# Shaping a nanobody against a BrnT family toxin

The starting design is a 115-residue nanobody that sits across strands of a BrnT family toxin and reaches the neighbouring helix and loops.

Target sequence: MYNKLRIVFDPEKDKQNQIKHQGVSLIEAVDFDWCEAVYIKDKRRDYGEHRVIAFGILNNRLFVVVFVDRENERRVISLRKANFREVKRYAQT

Starting nanobody: QVQLQESGGGLVQPGGSLRLSCAASGSSSRITGMGWYRQPPGKQREWVATIYSGGYINYADSVKGRFAISRDNAKNTVYLQMNDLKPEDTAVYYCNARRGLRQSWGQGTQVTVSS

Computed backbone of the complex, before any changes:
């Protein structure tokens, strides 16, 4: 059986993301290159959620997405442009 | 499209162990994550464990410390070692594979934990 994960997000988180990250809306994650992204562990701390960090291309730039998967949904928590160090580390892999 | 074949299910006594396998085939695209879900009798399918292409592993709280997921990249195969099995682990276990937002499911393998 085959299906596609739906991108979902909390509207309050989306508001916060736009304020914090130069107007970037969480809905833009629908165009993020999930197939070629690098998926890594959030080593900083455990929030009781099973969060994943992905580095991938959106609008020809490297972005960082934090998300949690459910059976049929990908819940996006944050979305931002990668900083200079992240670009050097992940854009070349 | 990815095709998934599970194996390793069966009947086992409480406290016993089983190892499930899931082989992925038929994909020309990168698999970004593989994992296991289960559907207990009369209940909704629930997440068990996921391993992402970068090696990050997540477990559901109910199986943490008892189950171990691993992957053989050369064979595109994921394994679920299930130890200290309990009656509440009885379910059909489904393999899941993700290529970005697209996901594929196996047909399932029955695990029954009963004395």

Numbering runs sequentially along each chain and follows no antibody scheme. All structures and binding outcomes here come from computation, and none from experiment.

In CDR1, T32 rests against target C35 and Y39. In CDR2, Y52 lies on target Y39 and V52 and hydrogen bonds to target D69, while Y56 and N58 extend the contact to target I40, K41 and H50. In CDR3, R98 forms a salt bridge with target D69, and the backbones of L101 and Q103 pair with the target's N-terminal segment. Framework residues Y37, R45, W47 and W105 also touch the toxin.

## The three binding loops

The first variant, T32F/Y59F, scores far below the starting design, which remains the running best. T32 originally fits against target C35 and Y39, whereas Y59 only grazes target H50. Phenylalanine may be too bulky for position 32, but the variant has no reliable pose in which to check this.

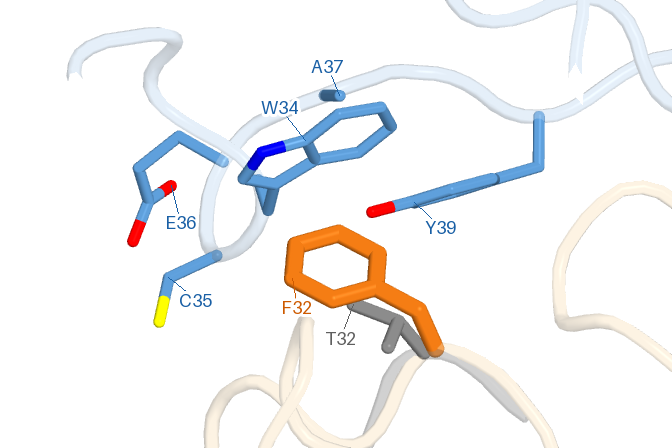
T32F near target W34, C35 and Y39, laid onto the earlier pose, with the old side chain gray, the new one orange and target residues blue. In every panel, a dashed line is a polar contact in that particular model; the text goes by what most predictions agree on, which may be fewer bonds.

With R30W/Y52R, predicted affinity is much lower, and the nanobody cannot be placed with confidence. R30 starts at the fringe of the interface, while Y52 supplies both a ring against target Y39 and V52 and a hydrogen bond to target D69. Arginine could pair with that aspartate, but is probably a poor substitute for the ring.

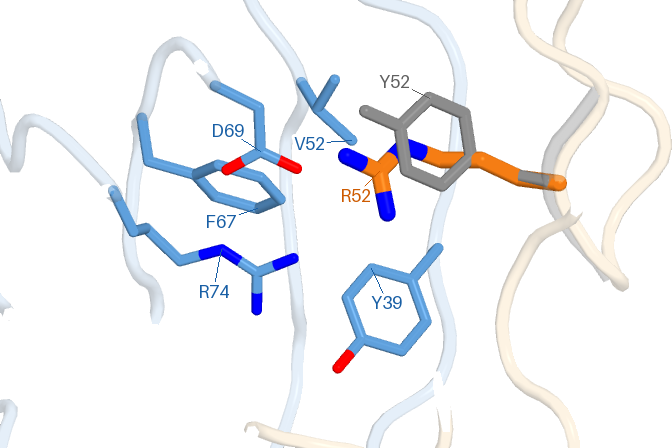
Y52R laid onto the earlier pose, beside target Y39, V52 and D69.

R99Y/L101W is predicted to be severely damaging. R99 scarcely reaches target C35, but L101 nestles among target K4, L5, I7, W34 and R74. Tryptophan might crowd that space, although without a dependable pose neither mutation can be singled out.

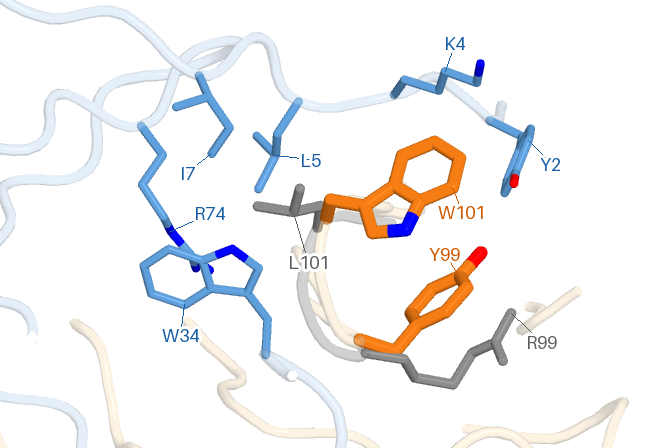
L101W and R99Y, with target L5, I7, W34 and R74.

For T32Q/G54P, computed binding goes down. Q32 keeps threonine's contact with target Y39 and adds hydrogen bonds to it and to the backbone of target W34, C35 and A37. P54, like the glycine, only brushes target Y39. Elsewhere R99 gains a salt bridge to target E36, but N58 and Q103 lose hydrogen bonds to target H50 and N72, respectively. New polar contacts may fail to repay the cost of displacing water and disturbing existing ones.

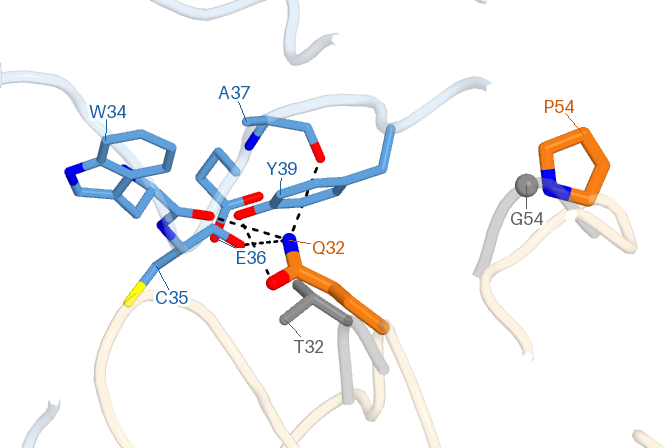
T32Q and G54P beside target W34, C35, A37 and Y39.

Y59W/L101I scores far below the running best and yields no trustworthy pose. It enlarges a residue at the edge of target H50 and reshapes the leucine lying against target L5, I7 and W34. Isoleucine branches closer to the backbone than leucine, so it need not fit the same space, but the tryptophan could equally be responsible.

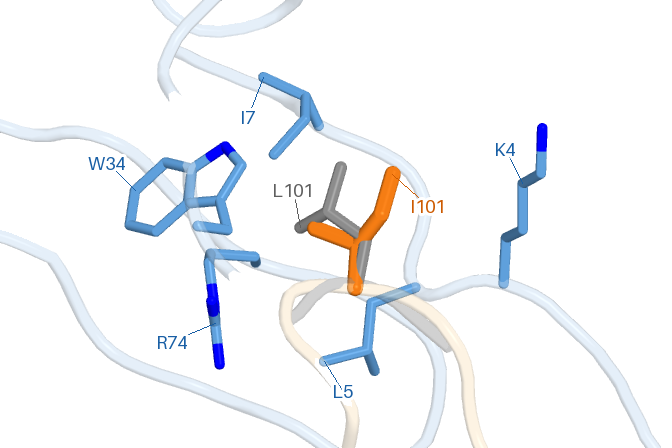
L101I among target K4, L5, I7 and W34.

Predicted affinity is also much lower for L101F/S104T. S104 has no steady target contact to lose, while L101 trades its well-surrounded aliphatic side chain for a rigid ring. No convincing complex emerges, so the contacts leave the cause open.

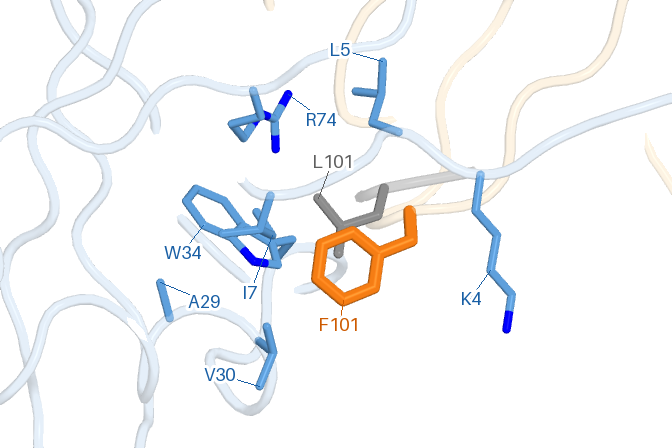
L101F with target L5, I7, V30 and W34.

Y52F/Y59S sends computed binding sharply down and leaves the pose uncertain. Phenylalanine keeps the ring at position 52 but lacks the hydroxyl that can bond to target D69, a plausible cost. Serine also strips the ring from position 59, which makes little target contact but may support the nanobody's own structure.

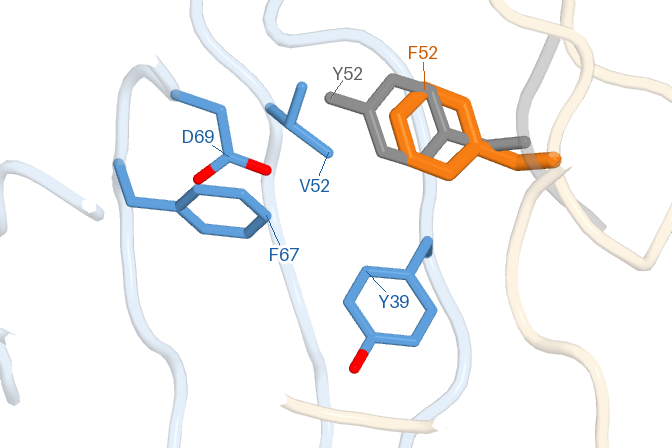
Y52F beside target Y39, V52, F67 and D69.

T32S/Y52P is predicted to be highly damaging, again with no settled pose. Serine trims a methyl group from the residue beside target C35 and Y39. Proline is the more drastic change, removing both ring and hydroxyl from position 52 while constraining its backbone. None of the mutations so far is carried forward.

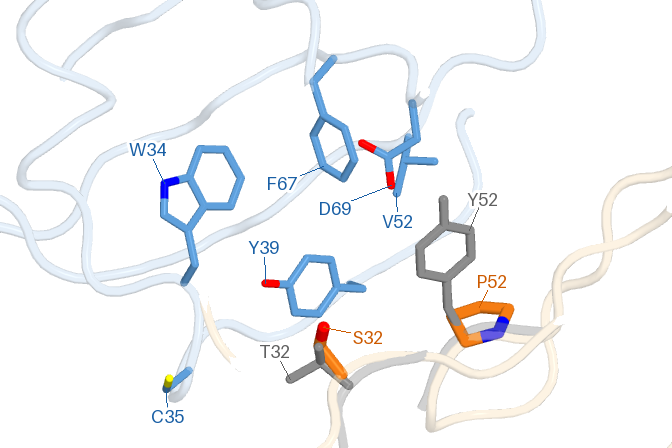
T32S and Y52P laid onto the earlier pose, with target C35, Y39, V52 and D69.

## CDR2 and CDR1 near target H50, Y39 and W34

S53P/N58V scores above the starting design and becomes the running best. Where S53 barely reaches target Y39, P53 lies against it, and proline rings often pack well on aromatic faces. V58 gives up asparagine's hydrogen bond to the backbone of target H50 but stays in contact with that residue. In the framework, Y37 and W47 now touch target R70, and D61 hydrogen bonds to target H50. These gains appear to outweigh contacts lost by T32, Y56 and L101, though the credit cannot be divided between the mutations.

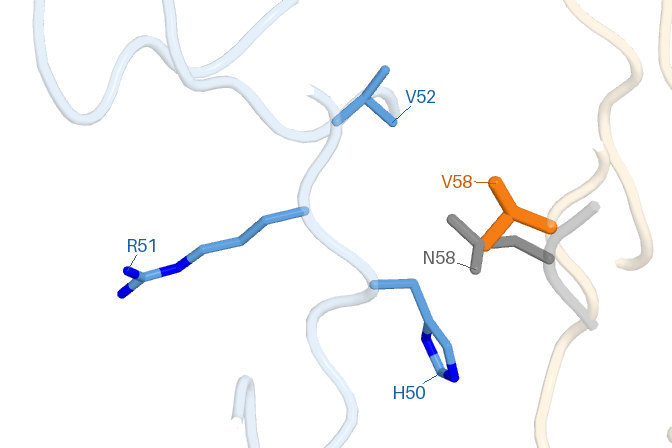
N58V next to target H50, R51 and V52.

Adding I31F/T32S makes computed binding go up, and both mutations are kept. Neither residue at position 31 touches the target steadily, so any effect there is presumably indirect. S32 exchanges threonine's contact with target C35 for one with target W34, which L101 relinquishes, and its backbone hydrogen bonds to target R74. R98, Q103 and W105 also gain hydrogen bonds, suggesting that the nanobody settles differently. Serine is evidently acceptable here, which points to proline as the likelier problem in T32S/Y52P, although the backgrounds differ.

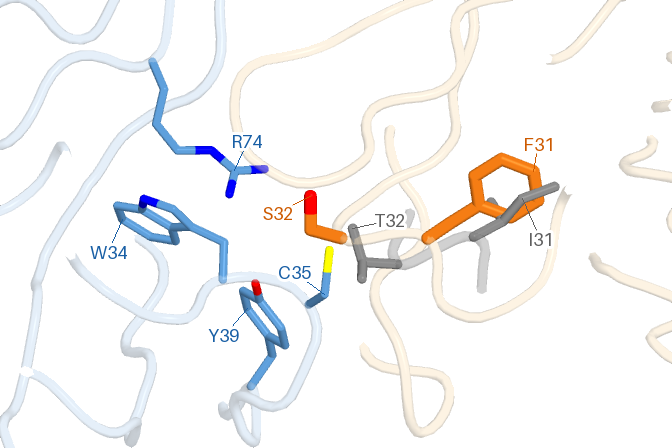
T32S and I31F, with target W34, C35, Y39 and R74.

## Charged contacts at target D69 and E36

With G54N/R98K, predicted affinity is lower than for the new running best. N54 adds a hydrogen bond to the backbone of target Y39, where glycine has no steady contact. K98 retains the salt bridge to target D69 but loses arginine's hydrogen bonds to the backbone of target R70 and E73, and S32 lets go of target W34 and R74. Charge alone may be insufficient, since arginine's broad guanidinium group can engage more partners than lysine's amine.

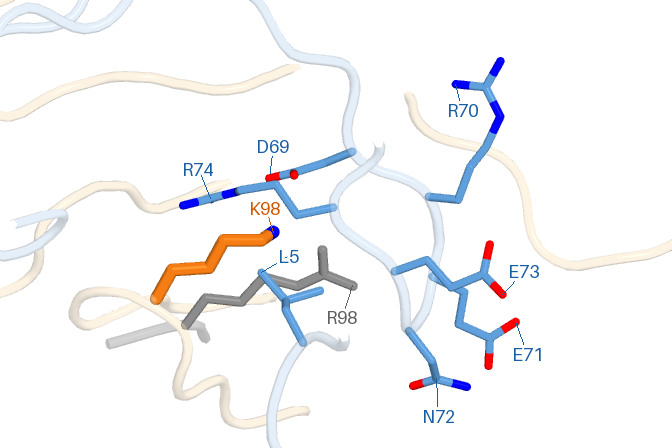
R98K with target L5, D69, R70 and E73.

Y59L/R98L is likewise predicted to be damaging. Position 59 now hydrogen bonds to target H50 through its backbone, and leucine preserves this. L98 still touches target L5 but gives up the salt bridge and the bonds to the target backbone, while S32 again loses its partners. Removing the positive charge near target R74 apparently does not compensate.

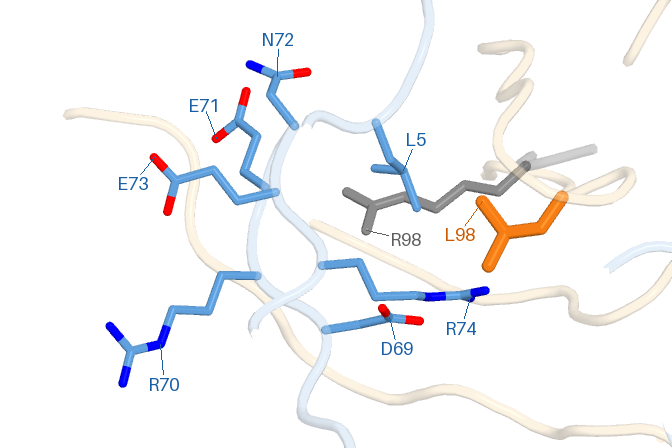
R98L with target L5, D69, E73 and R74.

R30K/P53V scores below the running best. In that design R30 forms a salt bridge with target E36, whereas the shorter K30 makes no lasting contact. V53 touches target Y39 as proline does, but restrains the loop less. S32 also shifts from target W34 and R74 toward target Y39. Either the lost reach or the looser loop could account for the result.

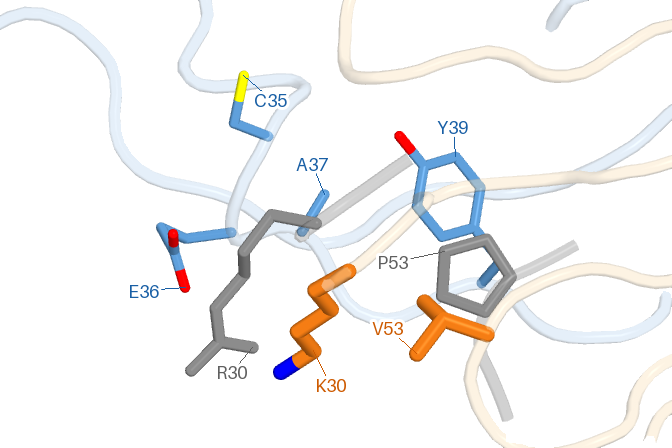
R30K and P53V near target C35, E36 and Y39.

## CDR3 along the target's N-terminal segment

Computed binding goes down with P53S/Q103N. Restoring serine leaves only a glancing contact with target Y39. N103 keeps the backbone pairing with target N3 and the bond to target N72, trading a hydrogen bond to target K4 for others to target N3 and E71. R30 loses its salt bridge, and S32 its hold on target W34 and R74. The result is consistent with a useful proline, but does not isolate it.

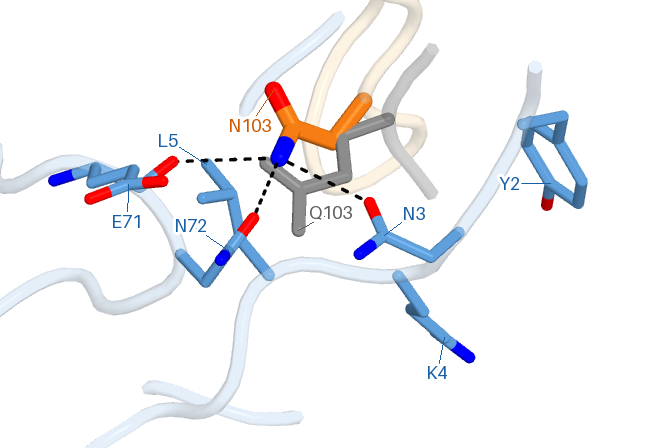
Q103N alongside target N3, K4, E71 and N72.

For G100E/L101F, predicted affinity is lower. F101 reproduces leucine's backbone bond to target L5 and its contacts with target I7 and V30, so a ring can fit in this background. E100 meets target W34 and C35 more fully than glycine does, but brings a negative charge close to target D33. That repulsion may contribute, as may the framework contacts lost at target R70 and H50.

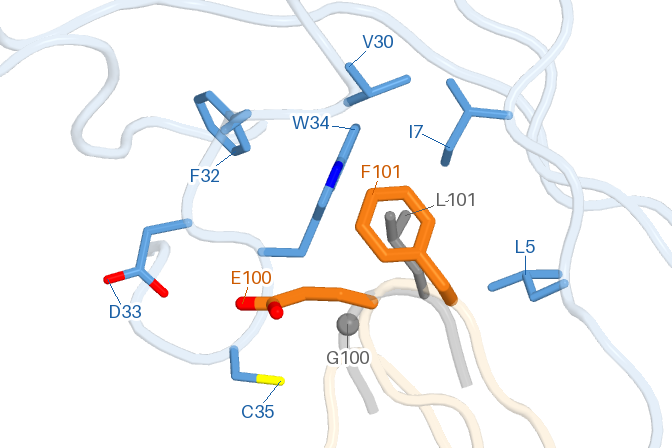
L101F and G100E with target L5, I7, V30, D33 and W34.

## CDR2 and CDR3 across the target's strands and helix

Y52N/R99S scores far below the running best, and no reliable pose is found. Before mutation, Y52 contacts target Y39, V52 and F67 and bonds to target D69, while R99 leans on target C35. Asparagine can form hydrogen bonds but probably lacks the reach and surface to replace tyrosine. Shortening R99 may add to the loss.

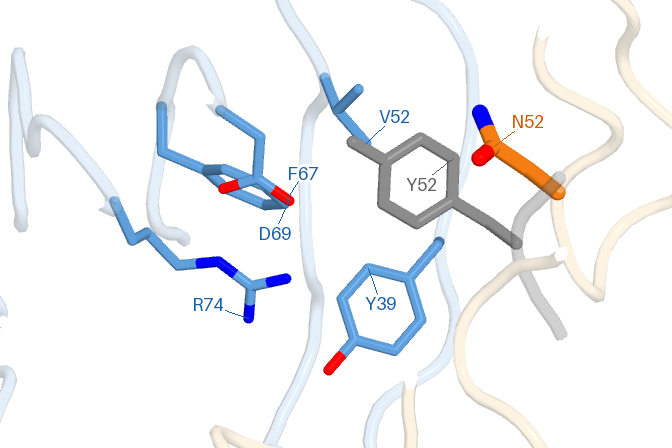
Y52N among target Y39, V52, F67 and D69.

Y52F/R99A is predicted to be strongly damaging. The nanobody adopts a different pose, with F52 against target L62, V87 and Y90, and A99 only skimming target E36. Both variants containing Y52F thus lose the original arrangement, suggesting that the bond to target D69 helps locate the binder, although each carries a second mutation.

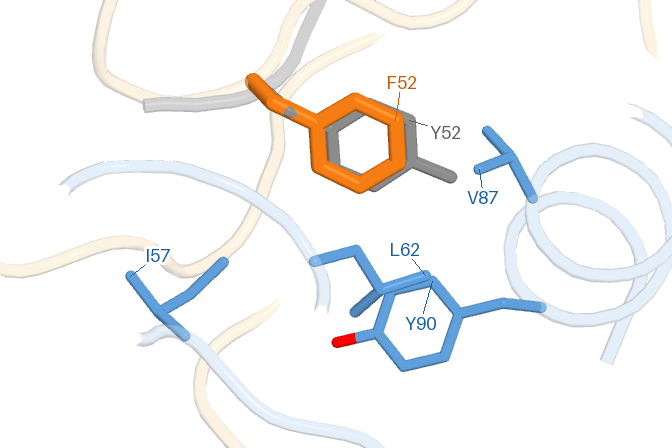
Y52F with the old binder laid onto the new pose, near target I57, L62, V87 and Y90.

Y56I/L101R is predicted to be advantageous and becomes the running best. I56 keeps tyrosine's contacts with target I40 and K41 and exchanges target V52 for target Y39, so a compact hydrophobic side chain may suit this strand. R101 preserves the backbone bond to target L5 and the contact with target V30, but leaves target I7. Arginine's long aliphatic stem can provide some packing, yet the contacts do not reveal which mutation brings the gain.

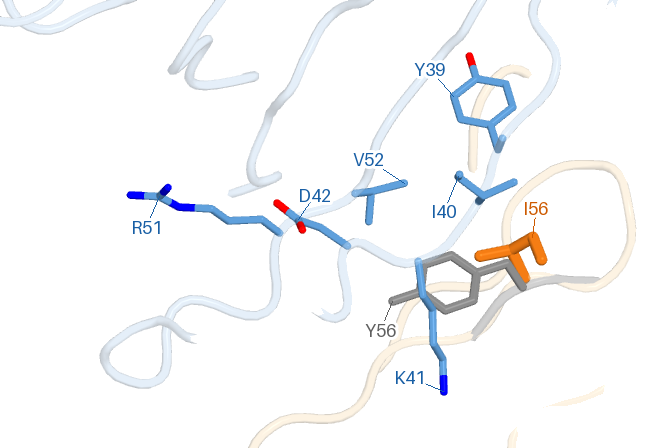
Y56I beside target Y39, I40, K41 and V52.

## The whole interface

The best design overall carries I31F/T32S/S53P/Y56I/N58V/L101R. Its predicted affinity is much higher than that of the starting design, and its interface is modelled with confidence.

Final nanobody: QVQLQESGGGLVQPGGSLRLSCAASGSSSRFSGMGWYRQPPGKQREWVATIYPGGIIVYADSVKGRFAISRDNAKNTVYLQMNDLKPEDTAVYYCNARRGRRQSWGQGTQVTVSS

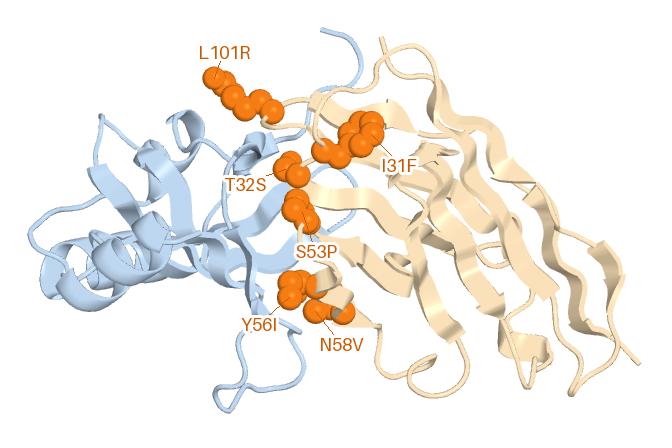
The final complex, with the target pale blue, the binder pale orange and side chains that differ from the start as orange spheres.

Because the mutations come in pairs, preferences at single positions remain inferences. The predictions favor a binder that engages target D69 with both Y52 and R98, the tyrosine also covering target Y39, V52 and F67 and the arginine bonding to the nearby target backbone. Around this centre they favor compact nonpolar side chains in CDR2: P53 on target Y39, I56 along target Y39 to K41, and V58 on target H50. In CDR1 they favor a small S32 against target W34, together with F31.

In CDR3, the favored designs pair the backbones of positions 101 and 103 with target L5 and N3, using leucine or arginine at 101 and glutamine at 103. They also retain R30 and R99 near target C35, and framework contacts around target H50 and R70 to N72. The predictions argue against replacing Y52, exchanging the arginines at 30, 98 or 99, enlarging position 32, substituting G54, or placing an acidic side chain beside target D33.